Researcher: An aspartate in a loop, with a leucine on the helix beside it, marks this site on a bacterial SGNH/GDSL hydrolase family protein. The binder is a nanobody, numbered sequentially.

Target: MQEPTRETIEWCNFRWQDAPDRMRRRVLLIGDSIVAGYHPVVVEELEGVVNVDMLATSKAIDDPAIIKETRYVMEGYRHAIVHFNNGLHGWHLDDEGYRQGLREYVRVLRDLAGDARLIWASSTPISAAGDMGKLCEERNPRVVARNRMAAEIMREAGIPIDDLYGLVVGRADLRSEDSYHYVEKGRRVQGQAVAEVIRRTLGDIAD

Starting nanobody: EVQLVESGGGLVQAGGSLRLSCVASGIDLDDFTAAWYRQPPGNERDWVATILDFFRDYADSVKGRFTVSRDNAKNTLYLQMNSLEPEDTATYYCWDALQGIWGQGTLVTVSS

Modelled complex:
Amino acid sequence: MQEPTRETIEWCNFRWQDAPDRMRRRVLLIGDSIVAGYHPVVVEELEGVVNVDMLATSKAIDDPAIIKETRYVMEGYRHAIVHFNNGLHGWHLDDEGYRQGLREYVRVLRDLAGDARLIWASSTPISAAGDMGKLCEERNPRVVARNRMAAEIMREAGIPIDDLYGLVVGRADLRSEDSYHYVEKGRRVQGQAVAEVIRRTLGDIAD
Amino acid sequence: EVQLVESGGGLVQAGGSLRLSCVASGIDLDDFTAAWYRQPPGNERDWVATILDFFRDYADSVKGRFTVSRDNAKNTLYLQMNSLEPEDTATYYCWDALQGIWGQGTLVTVSS
């Protein structure tokens, strides 16, 4: 059995908003530290509308643990919408490895989510070290390639895309100094955009 | 080939209104993030407004005066500019985030 390739520190965070509530509908955000950054804004924007659960994980798309984590966050709850991303981890994967891993993850997620509406969020840009007005020459092209592969997979699967890459790539003022993350203004822009697509999607399933 | 063509610029008195258009070809605007930028004379390009699906965001200097919208049937992005002020004088550019391309721009001049 092949062992997964992992980073020096692997982590995951689970959050169930108002975990005892069985009356209000629930939605789930899946991603990494980017989702962890904007999840509080989505909670704020959808206050009184839905409970917003979260899985934020460092796992590469081909790590078997991500499937276990996804099952765990969903266990015991029914989610009306799952908004999901994975693309800023697993740099050991070449393009075909990422494509095959994401295709398998979508297949498994569809099975786990039941009748939930799925929304894919594109992975956000990586800035050059020391210059947030520039994109990282080594890794940002890999993000772009992954987003294009993901777009193909999601189109074939009938899953709409939330273009978070495009939302922020032209806005250097939103980026923090660590090349990956966002200042509070950026997290607010992201969370407001995510809340909007969730709100509109909820309206489509109000039956 | 992907192209963005802006139009609707011109000379307008302060307090007036203009509507800019950006017609896209070779790409479907409703699938991706699009934005308006402006470049005042002798200055850098500044972000003005972004549209992503149903989400819209605006620079503080234009909130309440400018509205971004799109017409999917015409593959066209719009910028409605109301209550124009001399500091709104700039060349306005349509931008597609996915391809990283700009239109040629349309000049807006607001006279006092």

Modeller: That aspartate is the target's D163, hydrogen-bonded to binder T33 in CDR1. Nearby, binder L52 and F55 in CDR2 rest on target L167. All structures and outcomes here are computed, with no measurement behind them.

Researcher: With the start as the reference, does L52->G/F54->A weaken or strengthen binding?

Modeller: It greatly weakens predicted binding. L52 covers target D163 and L167, and F54 lies against R200. Shrinking both removes nonpolar surface, which may be why the variant cannot be placed reliably.

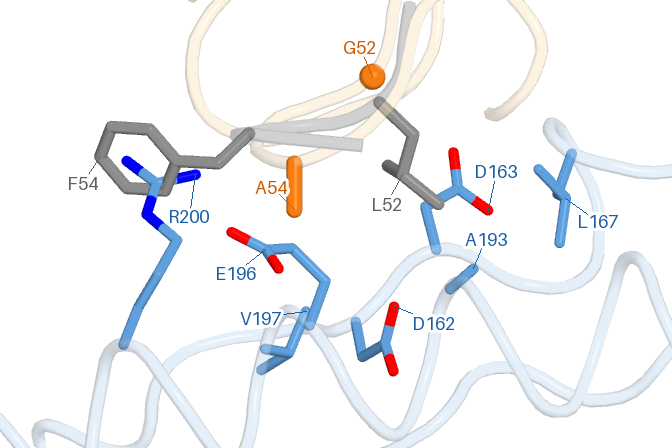
L52->G/F54->A near target D163, L167 and R200, with old side chains gray, new ones orange and target residues blue. In every panel, a dashed line is a polar contact in that particular model; only those that persist from model to model count as bonds in the text.

Researcher: Is the effect of F55->I/Q99->E on affinity positive, negative or null?

Modeller: Strongly negative, as modelled, with no dependable pose. F55 spreads over target L167, V189, Q192 and A193, while Q99 in CDR3 has no lasting contact, so I suspect the missing ring.

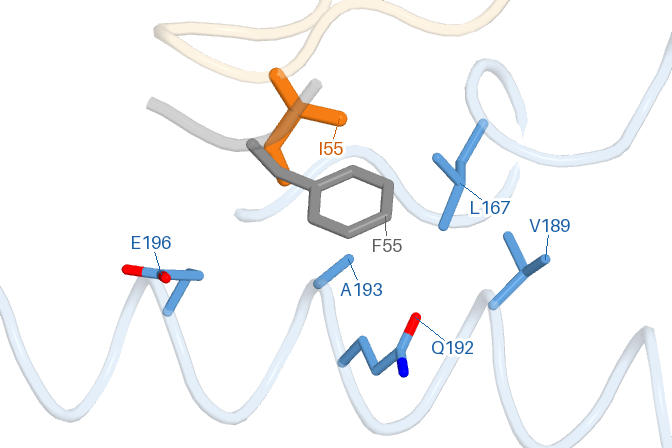
F55->I beside target L167, V189, Q192 and A193.

Researcher: Might F32->G/F54->Y/D57->Y/A97->L be expected to bind more poorly?

Modeller: Yes, much poorer binding is expected, and its position is uncertain. D57 gives up its salt bridge to target R171, and leucine may crowd G166 where A97 fits. No single mutation can be blamed.

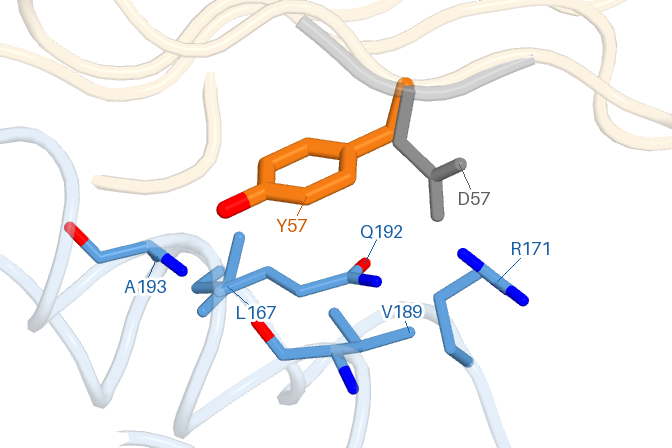
D57->Y laid onto the reference pose, near target L167 and R171.

Researcher: Is L52->Y/F54->W worse at binding than the reference?

Modeller: Yes, far worse in the prediction, without a trustworthy pose. Larger rings may not fit where L52 meets target D163 and L167, or where F54 meets R200.

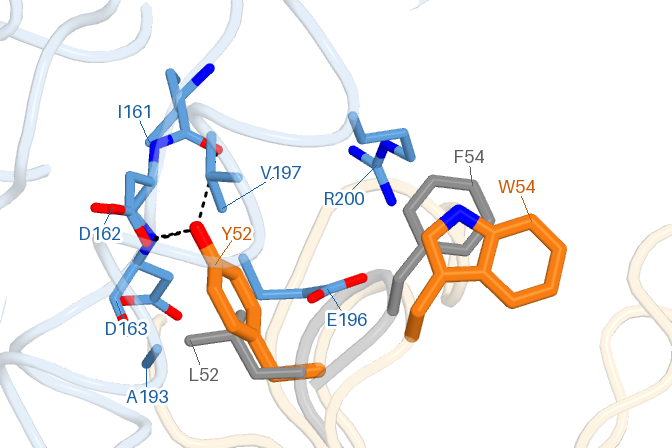
L52->Y/F54->W near target D163, E196 and R200.

Researcher: Does T50->A/F55->W weaken or strengthen binding?

Modeller: Predicted binding weakens sharply, and no convincing complex forms. T50 only grazes target L167. Tryptophan is aromatic too, but may be too broad for the patch under F55.

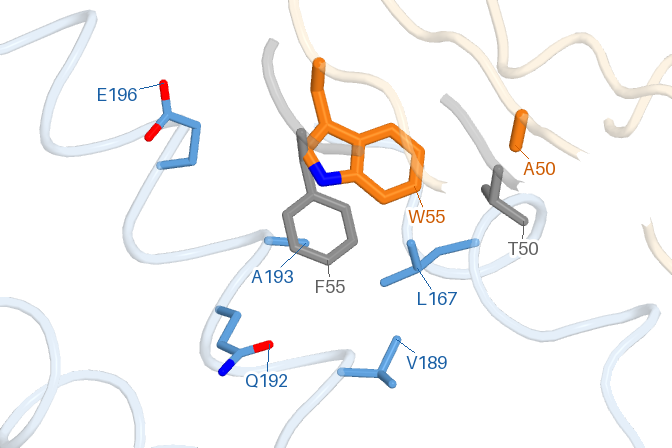
T50->A/F55->W beside target L167, Q192 and A193.

Researcher: What is the effect of D31->E/A97->S on affinity?

Modeller: Positive, by prediction. D31 has no steady partner, but the longer glutamate reaches target R155 for a salt bridge. Position 97 trades contact with G166 for a hydrogen bond to D163. Binder F32 also settles on I161, while framework Y37 loses its hydrogen bond to G170's backbone. This becomes the reference.

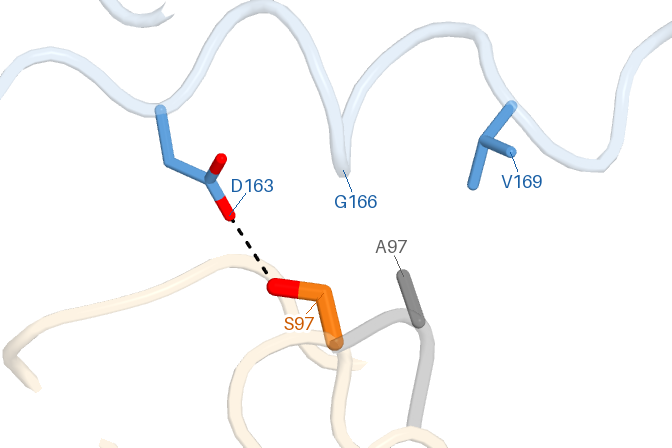
A97->S near target D163, G166 and V169.

Researcher: Might D53->T/L98->E bind more poorly?

Modeller: No, it is expected to bind much better. L98 only brushes target R148, whereas E98 forms a salt bridge with R155, joining E31. That plausibly outweighs losing the bridge from D53 to R200, which threonine does not replace. Both mutations carry forward.

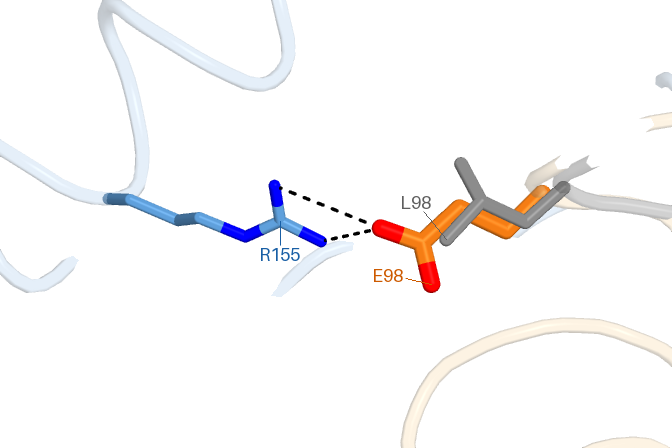
L98->E beside target R155.

Researcher: Is F55->I/G100->Q worse than this reference?

Modeller: Yes, predicted to be far worse. Isoleucine keeps target A193 but loses L167 and Q192, apparently lacking the flat ring's reach. Q100 gains contact with V144, which glycine lacks, but that does not rescue the variant.

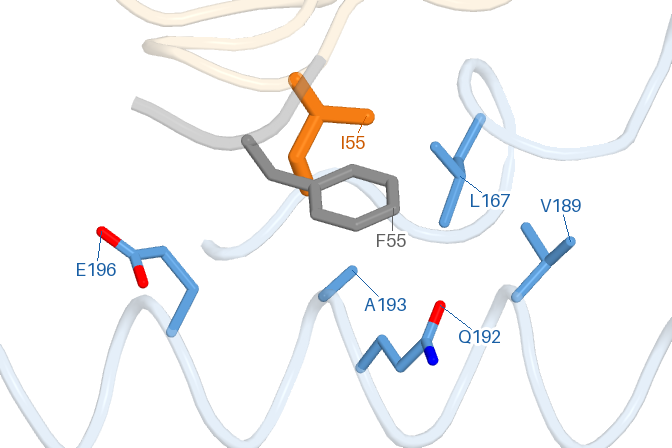
F55->I near target L167, Q192 and A193.

Researcher: Does F54->V/F55->L/S97->R/E98->N weaken or strengthen binding?

Modeller: It weakens predicted binding greatly, leaving the pose unresolved. Both CDR2 rings go, along with the serine that bonds to target D163 and the charge that pairs with R155. Their costs cannot be separated.

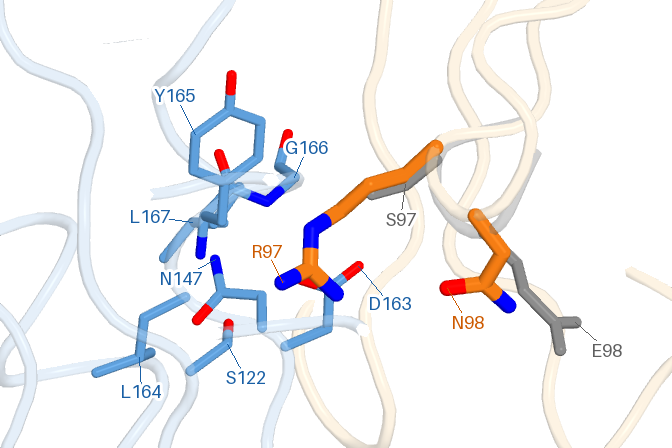
S97->R/E98->N laid onto the reference pose, near target D163, Y165 and G166.

Researcher: Is the effect of F54->A/G100->Q positive, negative or null?

Modeller: About null for computed affinity, so the reference stays. Position 54 leaves target R200, with alanine touching E196 instead, and Q100 skims V144 and Y165. The ring at 54 thus seems dispensable here, pointing to L52->G and F55->I as the likelier culprits when these mutations appeared earlier.

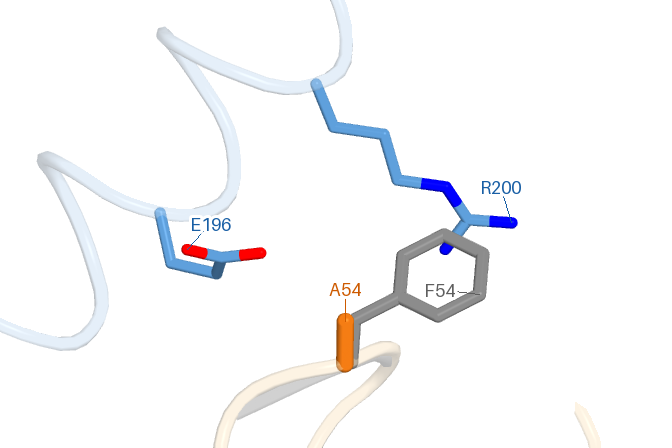
F54->A near target E196 and R200.

Researcher: Might F32->I/T33->S/L52->R/W95->F bind more poorly?

Modeller: Yes, far poorer binding is expected, with no credible placement. The mutations disturb F32 on target I161, T33 on D163 and W95 on G166 and V169. Arginine at 52 also puts a charge beside nonpolar L167, which may be costly.

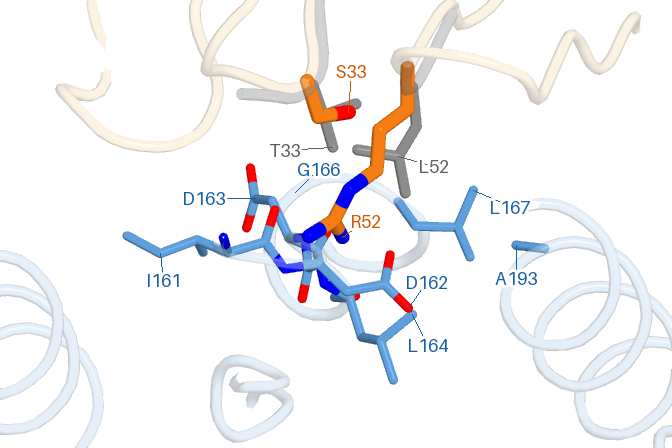
T33->S/L52->R laid onto the reference pose, near target D163, G166 and L167.

Researcher: Is D28->S/T33->A/Q99->E/G100->Q worse than the reference?

Modeller: No, it is predicted to be better, and becomes the reference. A33 gives up threonine's side-chain hydrogen bonds but keeps the backbone bond to target D163, nestling against D163 and G166. Binder F32 gains A151 and Y37 meets G170, though L52 leaves D163. S28 has no stable contact, and E99 and Q100 touch only lightly. A closer CDR1 fit is plausible, but no mutation is isolated.

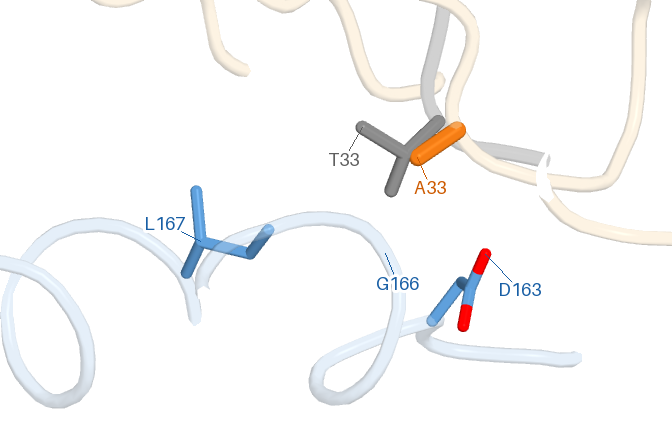
T33->A near target D163, G166 and L167.

Researcher: Does E31->M/A33->N/F54->H/Q100->N weaken or strengthen binding?

Modeller: It weakens it severely in the prediction, and the pose is unreliable. Methionine cannot keep E31's salt bridge to target R155, and asparagine may crowd D163 and G166. F54, now against V197 and R200, also turns more polar.

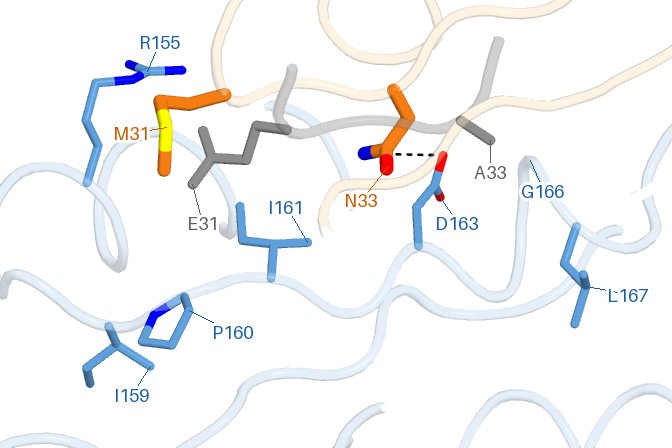
E31->M/A33->N near target R155, I161, D163 and G166.

Researcher: What is the effect of F54->L/E98->L on affinity?

Modeller: Strongly negative, as computed. L54 keeps target R200 but loses V197, while L98 abandons R155 and merely brushes R148. Since alanine is tolerated at 54 in an earlier variant, the lost salt bridge is the likelier cause.

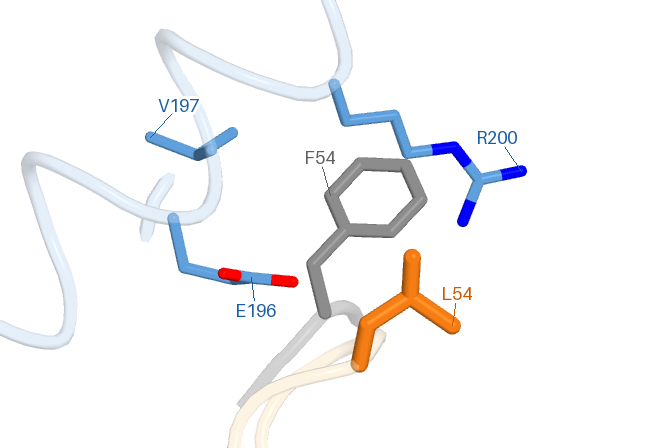
F54->L near target E196, V197 and R200.

Researcher: Might E31->Q/F55->I bind more poorly?

Modeller: Yes, poorer binding is expected. Glutamine resembles glutamate but is uncharged, so the bridge to target R155 fades to a light touch. I55 again lets go of L167 and Q192, lying against A193 and E196. Both losses may contribute.

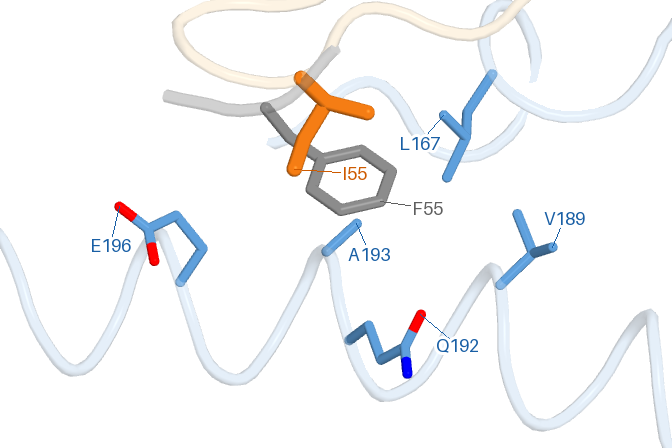
F55->I beside target L167, A193 and E196.

Researcher: Is A33->Q/F55->L worse than the reference?

Modeller: Yes, much worse by prediction, with no settled binding arrangement. Glutamine is probably too long for alanine's space against target D163 and G166, and leucine may not span L167, Q192 and A193 as phenylalanine does.

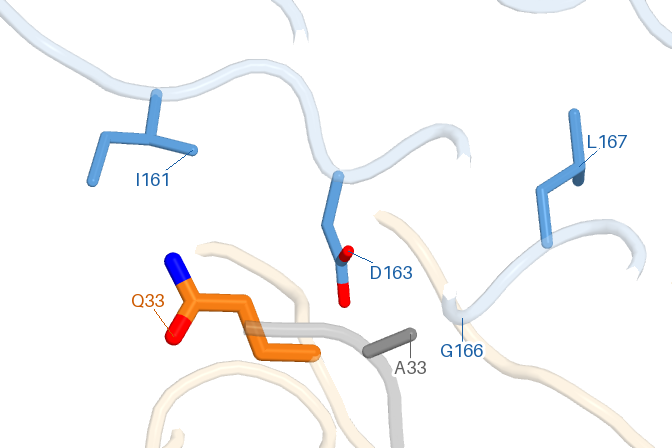
A33->Q near target D163, G166 and L167.

Researcher: Does E31->D/F32->Y/L52->F/F55->N weaken or strengthen binding?

Modeller: Predicted binding is far weaker. The shorter D31 misses target R155, Y32 loses A151, and N55 keeps only a faint touch on L167. F52 adds contact with D162 and D163, without making up the loss. Binder K63 also approaches target K185, bringing like charges together.

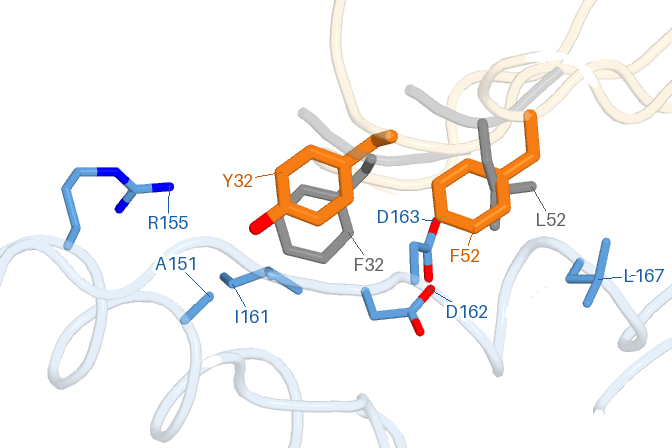
F32->Y/L52->F near target A151, I161, D162, D163 and L167.

Researcher: Which design is best overall?

Modeller: The one carrying D28->S/D31->E/T33->A/D53->T/A97->S/L98->E/Q99->E/G100->Q. It is predicted to bind far better than the start, with a confidently modelled interface.

Final nanobody: EVQLVESGGGLVQAGGSLRLSCVASGISLDEFAAAWYRQPPGNERDWVATILTFFRDYADSVKGRFTVSRDNAKNTLYLQMNSLEPEDTATYYCWDSEEQIWGQGTLVTVSS

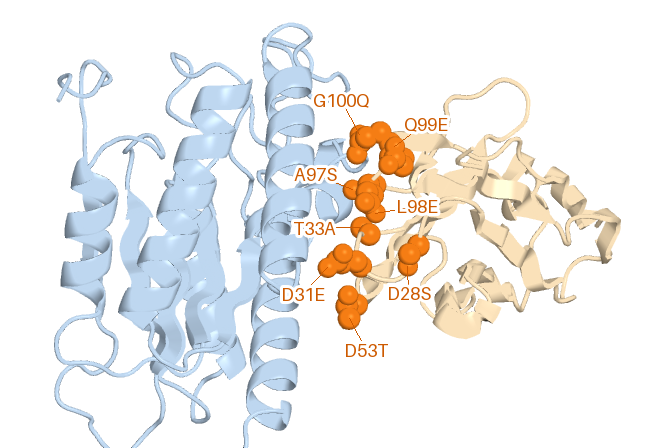
The final complex, with the target pale blue, the binder pale orange and side chains that differ from the start as orange spheres.

Researcher: What does this target want from a binder?

Modeller: The predictions favor glutamates at binder positions 31 and 98, both reaching target R155. Around D163 they favor small residues: alanine at 33, bonding through its backbone, and serine at 97, offering a hydroxyl.

They also favor keeping F55 across target L167, Q192 and A193, L52 on L167, F32 on A151 and I161, W95 on G166 and V169, and D57 paired with R171. Position 54 looks more forgiving.

They disfavor replacing F55 or L52, enlarging 33 or 97, and shortening or neutralizing the glutamates facing R155. Because mutations always come in groups here, each single-position preference remains an inference.